The starting design was a 72-residue helical minibinder that lay with two helices against its target, a carrier domain-containing protein from Pseudonocardiaceae. The target–binder complexes were modeled, so both the structures and the binding outcomes are predictions rather than measurements.

Target: MSDNNLAAKVDLTLVDEVEEMVRNTAQLICAEQPDVPEPQSLMDLDSFSMVQILLELENTTGMQLLERFENFREGETFRDLAAFVVTLAAEDDAAAAAGEQPDTPAGAQDPARN

Starting binder: QRSLLDDLTELFERFLRALIILMQHFFKIKRRRAEDDDDDDADFEREAREQEERDVEKFIEYYQRELREARQ

Structure prediction before any mutation:
Amino acid sequence: MSDNNLAAKVDLTLVDEVEEMVRNTAQLICAEQPDVPEPQSLMDLDSFSMVQILLELENTTGMQLLERFENFREGETFRDLAAFVVTLAAEDDAAAAAGEQPDTPAGAQDPARN
Amino acid sequence: QRSLLDDLTELFERFLRALIILMQHFFKIKRRRAEDDDDDDADFEREAREQEERDVEKFIEYYQRELREARQ
Repeated sequence: MSDNNLAAKVDLTLVDEVEEMVRNTAQLICAEQPDVPEPQSLMDLDSFSMVQILLELENTTGMQLLERFENFREGETFRDLAAFVVTLAAEDDAAAAAGEQPDTPAGAQDPARN
Repeated sequence: QRSLLDDLTELFERFLRALIILMQHFFKIKRRRAEDDDDDDADFEREAREQEERDVEKFIEYYQRELREARQ
């Protein structure tokens, strides 16, 4: 059964699923703007829309993306961004496996309260 | 315990920093494309500046809208 949290519907290890999430987020953000066509790549977006997309992706995934975006060099496509997100999710998973807990993962019980 | 205003301020600081990074990112890509097409440099510089101004205007409108909604 999928997680019930906002981030739980996408497998962040599968680039095809992350790409679909990125496209859907871009469509949502662009739909709020008049006369903006449906984007086909990151190059169809202005910088403001791209920041909104990254913020929404942070909300959806529970990840930190904005401060890490400077490592996203030369990406032009939604798949490029999706691959970047998959890479960052793998880094976050490795950190969690090492016992470091930067944020409470989606769907986690509250085990260590006391 | 954070106030809504403190949270909103941190969000807009992050937003603005990211916006600057993204404007620089797209500017570099578009400059490389313009060199390939032998485009007029004056037209490229003007269009890039106009796009950056629109991005900043959108940020200001977004910030003002968020402030109004937080007051309601």

Helix 1 supplied most of the interface, laying a largely hydrophobic stripe from L11 to I29 across the target, with salt bridges from R14 and R33 at either end. Helix 2 gathered D55, K58, F59 and Y62 around the target's F48. Each mutant was compared with the template, meaning the best design up to that point.

## Mutant 1

Q51→E/D55→H was strongly disfavored by the calculation, and no reliable binding pose emerged. Binder Q51 had only grazed the target's D46, while D55 had hydrogen-bonded to the backbone of target S47. Glutamate may have added repulsion near D46, and histidine may have fitted the backbone site poorly.

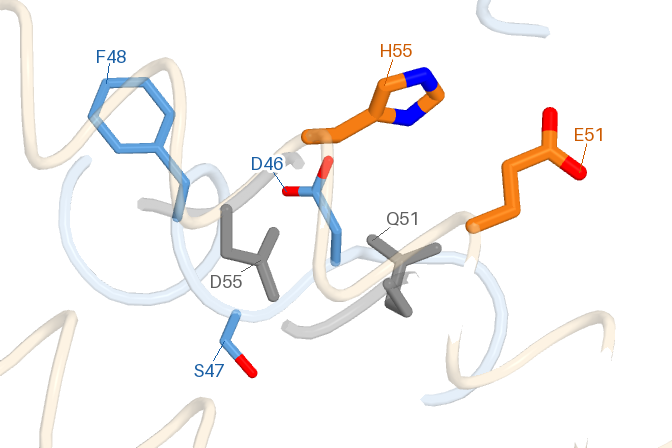
Q51→E/D55→H overlaid on the template's pose near target D46, S47 and F48, with old side chains gray, new ones orange and target residues blue. Only one of the repeated predictions is pictured each time, with dashes for its possible hydrogen bonds; a bond that most other predictions lack is treated as absent in the text.

## Mutant 2

I29→A/Q51→I was predicted to diminish binding sharply. Binder I29 had rested against target M43 and E76, which alanine might be too short to reach. With no dependable pose, that loss could not be separated from the change at Q51.

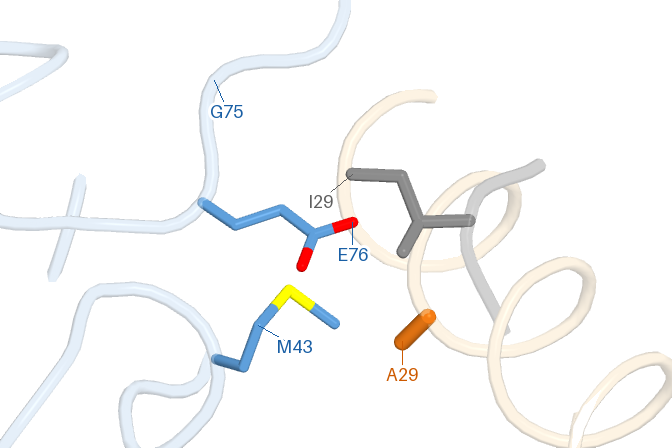
I29→A overlaid on the template's pose beside target M43, G75 and E76.

## Mutant 3

The calculation heavily disfavored L19→H/F26→T. Binder L19 had covered target S47 and V51, and F26 had lain against L42, M43 and S47. Both replacements were more polar, which plausibly weakened the hydrophobic stripe and left the binder's placement uncertain.

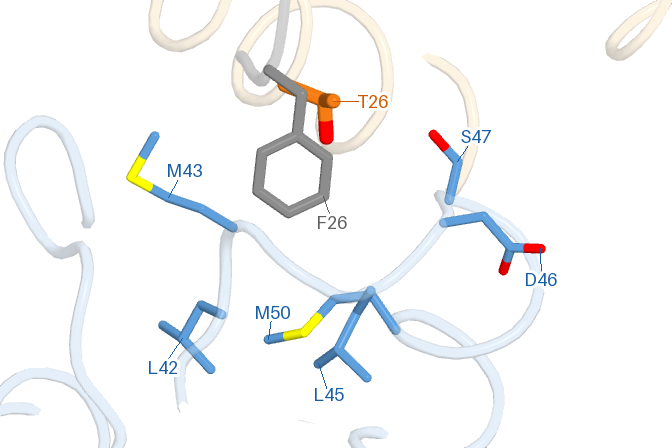
F26→T among target L42, M43, S47 and M50.

## Mutant 4

I21→T/D55→Y was predicted to be very damaging. Threonine offered less nonpolar surface where binder I21 had met target E70. Tyrosine removed a negative charge near target D46, but also the small hydrogen-bond acceptor facing the S47 backbone. No convincing complex was found.

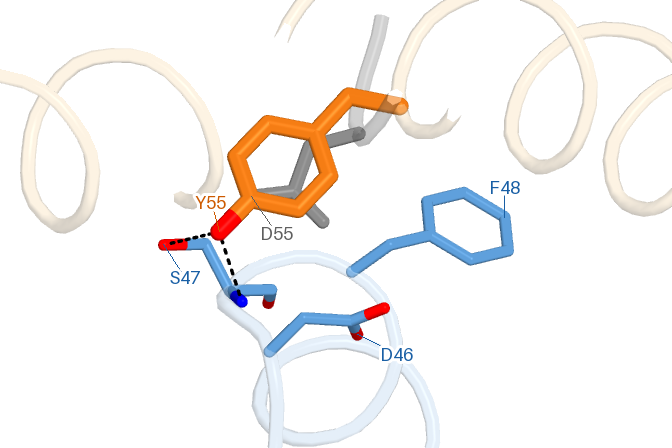
D55→Y next to target D46, S47 and F48.

## Mutant 5

For L19→F/L22→N, predicted binding fell steeply. Binder L22 had nestled against target M50, V51 and F69, where an asparagine amide would probably lack hydrogen-bond partners. Phenylalanine at 19 might also have crowded target S47 and V51, though the model settled on no pose that could show it.

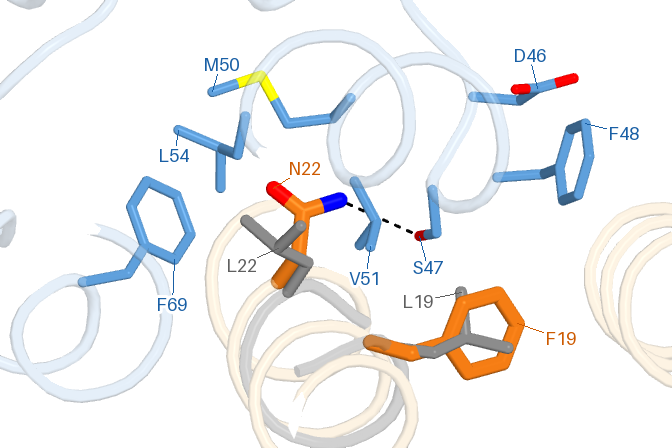
L19→F/L22→N facing target S47, M50, V51 and F69.

## Mutant 6

F15→W/D55→Y/K58→T was strongly disfavored. Binder F15 had already spanned target F48, V51, Q52 and L55, so tryptophan may have been too large. The other substitutions removed the carboxylate at 55 and the lysine paired with target D46. Any of these could explain the unresolved pose.

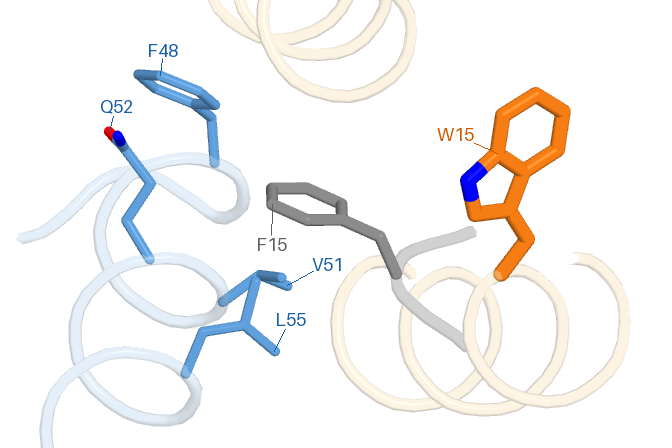
F15→W against target F48, V51, Q52 and L55.

## Mutant 7

F26→L/Q51→L/F59→G was predicted to do severe damage to binding, and the binder had no well-defined placement. Leucine offered less surface than F26 to target L42 and M43. Glycine removed the ring that had met target F48 and, being a poor helix former, may have loosened helix 2.

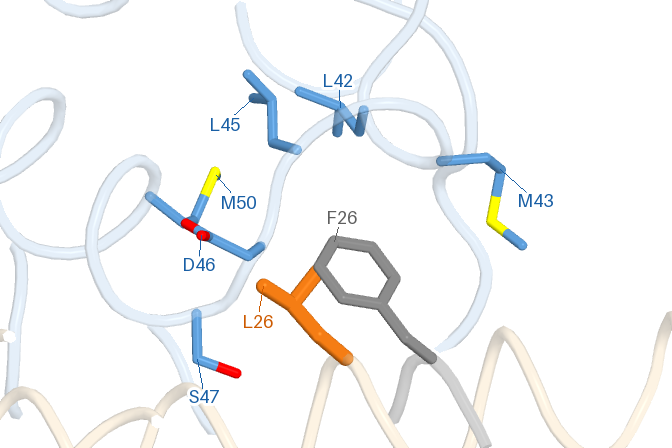
F26→L near target L42, M43, S47 and M50.

## Mutant 8

The calculation came out firmly against F26→W/K58→D/Y62→R. Aspartate put a like charge where binder K58 had formed a salt bridge with target D46, and arginine replaced an aromatic neighbor of target F48. Without a trustworthy pose, the effect of the larger ring at 26 remained unknown.

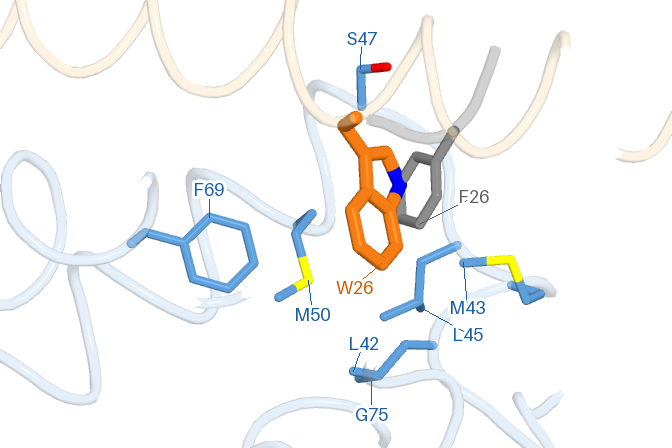
F26→W with target L42, M43, M50 and F69.

## Mutant 9

L19→D/K58→Q was expected to diminish binding greatly, and it yielded no credible complex. Burying a carboxylate against target V51, where binder L19 had been, would likely be costly. Neutral glutamine also could not preserve the salt bridge from binder K58 to target D46.

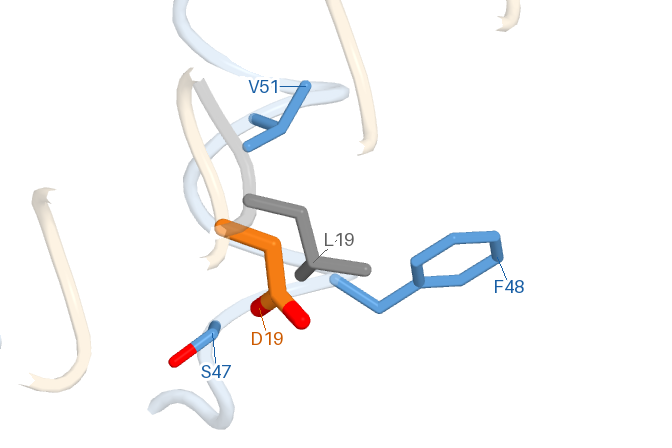
L19→D beside target S47, F48 and V51.

## Mutant 10

R14→K/D55→E, though it conserved both charges, was predicted to be highly damaging. Binder R14 had bridged target E58 and E67 while leaning on L66, an arrangement lysine's single amino group may not reproduce. Glutamate may have overshot the backbone site held by binder D55. The pose became unreliable, suggesting that geometry mattered at one or both positions.

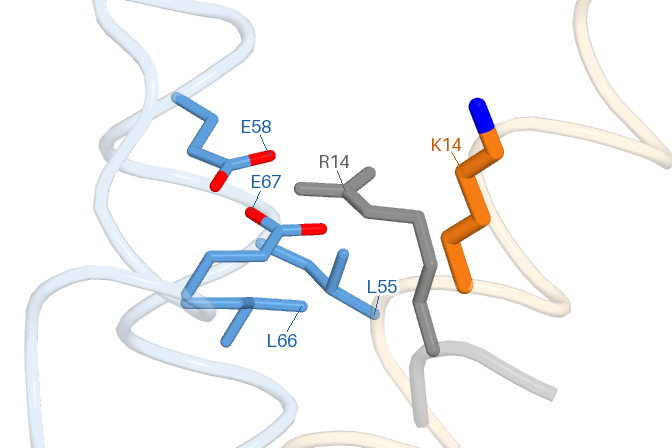
R14→K overlaid on the template's pose near target E58, L66 and E67.

## Mutant 11

K28→I/Q51→E was disfavored by a wide margin, with no clear docking position. The contacts explained little, since binder K28 had no consistent partner and Q51 only brushed target D46. Both substitutions made the binder more negative, which may have suited this acidic target poorly.

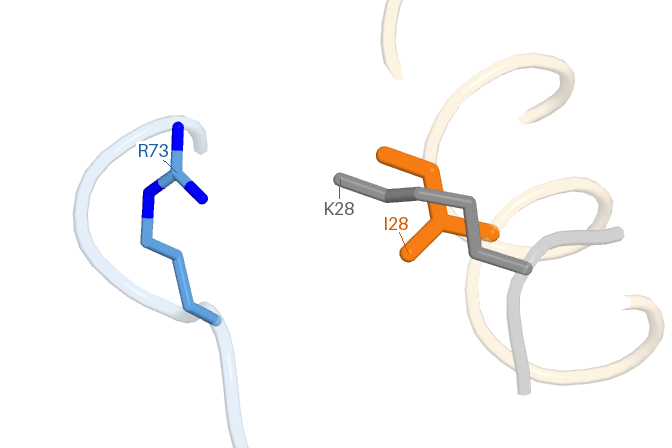
K28→I near target R73.

## Mutant 12

A large drop in binding was predicted for R14→Y/D55→W. Tyrosine could not form the salt bridges that binder R14 had made with target E58 and E67, and tryptophan put a bulky ring where aspartate had met the target's backbone. The model could not place this mutant with any certainty.

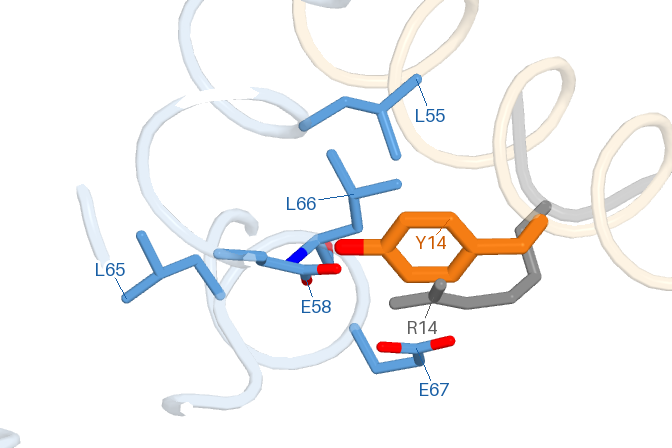
R14→Y overlaid on the template's pose by target E58, L66 and E67.

## Mutant 13

H25→F/K30→R was predicted to boost binding and became the template. Binder H25 had touched target E74 and hydrogen-bonded to the G75 backbone, whereas F25 lay against target F69 and F72. Binder R30 only skimmed target M43 and L45, where K30 had rested on M43, and I29 lost touch with target E76. The new aromatic cluster seemed the likelier source of the gain, but neither substitution was tested alone.

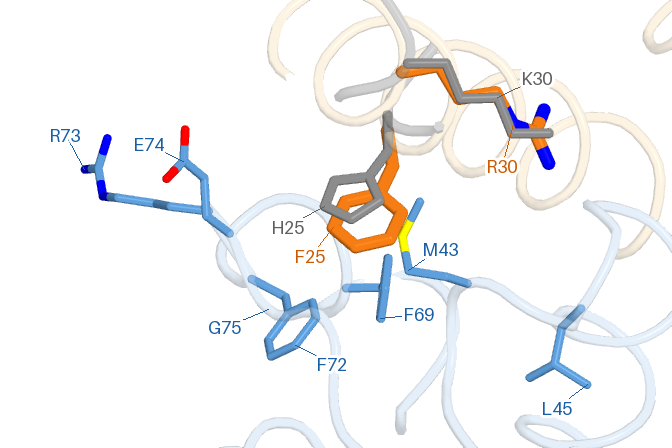
H25→F/K30→R with target M43, L45, F69 and F72.

## Mutant 14

The calculation favored F15→L/L22→A/I29→L, and all three substitutions were carried forward. Binder L15 kept target V51 and L55, trading F48 and Q52 for L66. Binder A22 retained target S47 and M50 but gave up V51 and F69, while L29 held M43 and reached E76.

Neighbors shifted too. Binder I21 picked up target F69, F25 gained E74, F26 gained D46, and L19 lost F48. Smaller nonpolar side chains may have let helix 1 settle into a better fit. If so, the asparagine in mutant 5 was more likely a problem of polarity than of lost bulk.

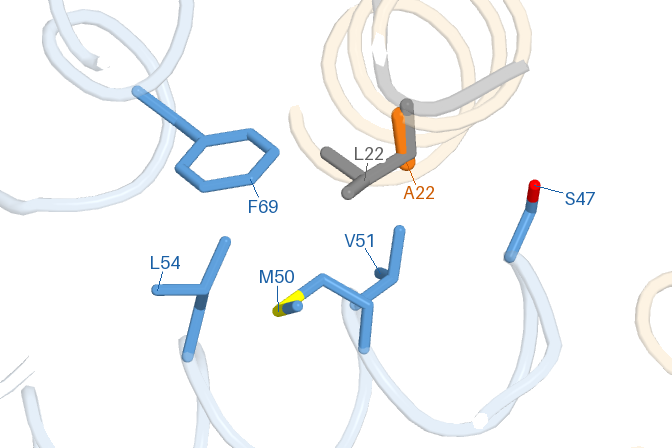
L22→A opposite target S47, M50, V51 and F69.

## Mutant 15

F26→A/Y62→N was predicted to be severely damaging to the new template. Binder F26 had by then covered target L45, D46, S47 and M50, and Y62 had lain against F48 and Q52. Removing a ring from each helix presumably stripped away too much packing surface, and no dependable pose remained.

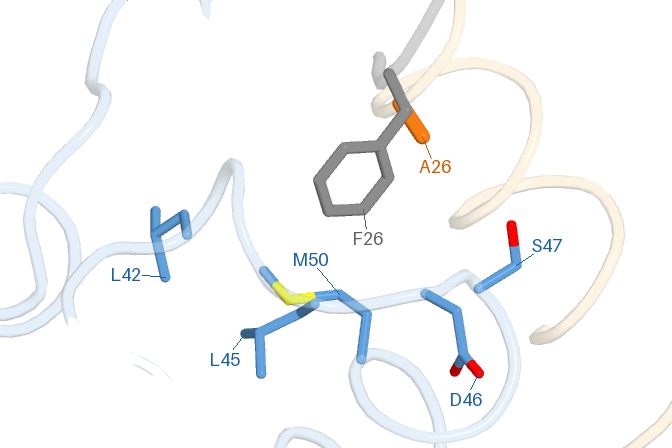
F26→A near target L45, D46, S47 and M50.

## Mutant 16

R14→H/M23→N was strongly disfavored by the calculation. Binder H14 made only glancing contact with target E67, losing arginine's salt bridges to E58 and E67 and its packing against L66. Binder L15 also slipped off target V51. N23 kept the backbone hydrogen bond that M23 had made to target S47, which pointed toward the lost arginine as the likelier cause.

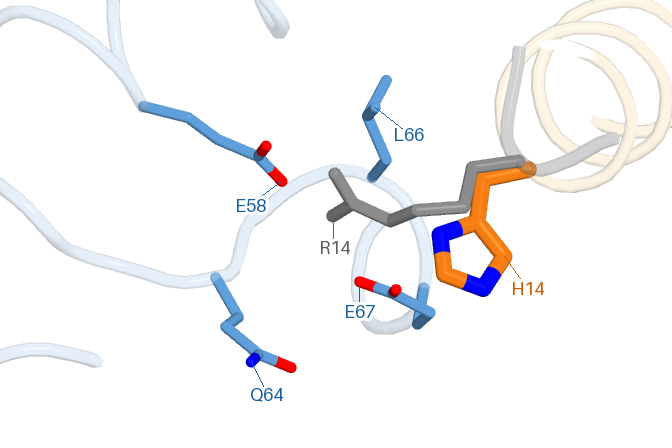
R14→H with target E58, L66 and E67.

## Mutant 17

D38→G/D41→P was predicted to be advantageous and was kept. Neither position touched the target consistently, before or after, so contacts did not explain the gain. Glycine in the binder's loop and proline near the start of helix 2 may have eased the turn, and losing two aspartates may have reduced repulsion from the acidic target.

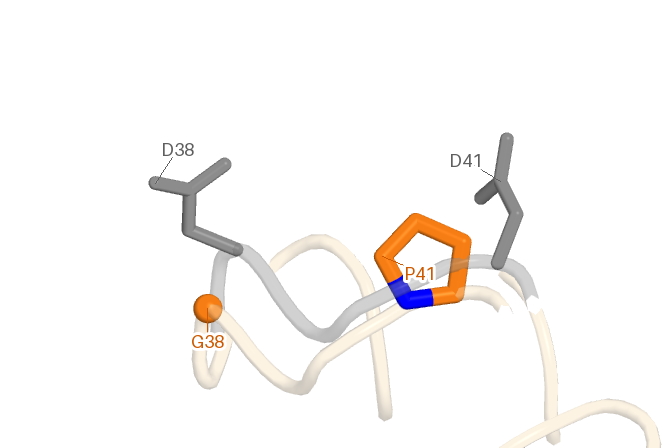
D38→G/D41→P, with no target residue close enough to be drawn.

## The resulting design

Mutant 17 was the best overall, carrying F15→L/L22→A/H25→F/I29→L/K30→R/D38→G/D41→P. Its predicted binding was far better than that of the starting design, and its interface was modeled with confidence.

Final binder: QRSLLDDLTELFERLLRALIIAMQFFFKLRRRRAEDDGDDPADFEREAREQEERDVEKFIEYYQRELREARQ

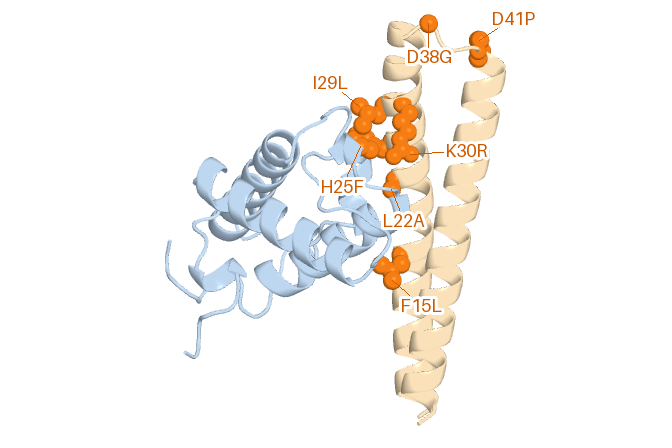
The final complex, with the target pale blue, the binder pale orange and side chains that differ from the start as orange spheres.

## What the target wanted

Every mutant combined substitutions, so preferences at single positions remain inferences. The predictions favored a nonpolar face on helix 1, with binder L15, A18 and L19 over target V51, a small A22 by target S47, and L29 against target M43. They favored phenylalanine at 25, beside target F69 and F72, and at 26, across target L45, D46, S47 and M50.

Polar contacts framed that face. Binder R14 paired with target E58 and E67, R32 paired with target E74, and R30 hydrogen-bonded to the target's L45 backbone. On helix 2, the favored designs kept F59 and Y62 against target F48, K58 paired with target D46, and D55 hydrogen-bonded to the backbone of target S47 and F48, apparently capping that helix despite the like charge nearby.

The calculations disfavored mutants that put polar residues at binder positions 19, 21 or 22, removed the rings at 59 or 62, or replaced R14, F26, Q51, D55 or K58, even conservatively. They rewarded a well-fitted hydrophobic face with its charged anchors intact, and a less acidic connection between the helices.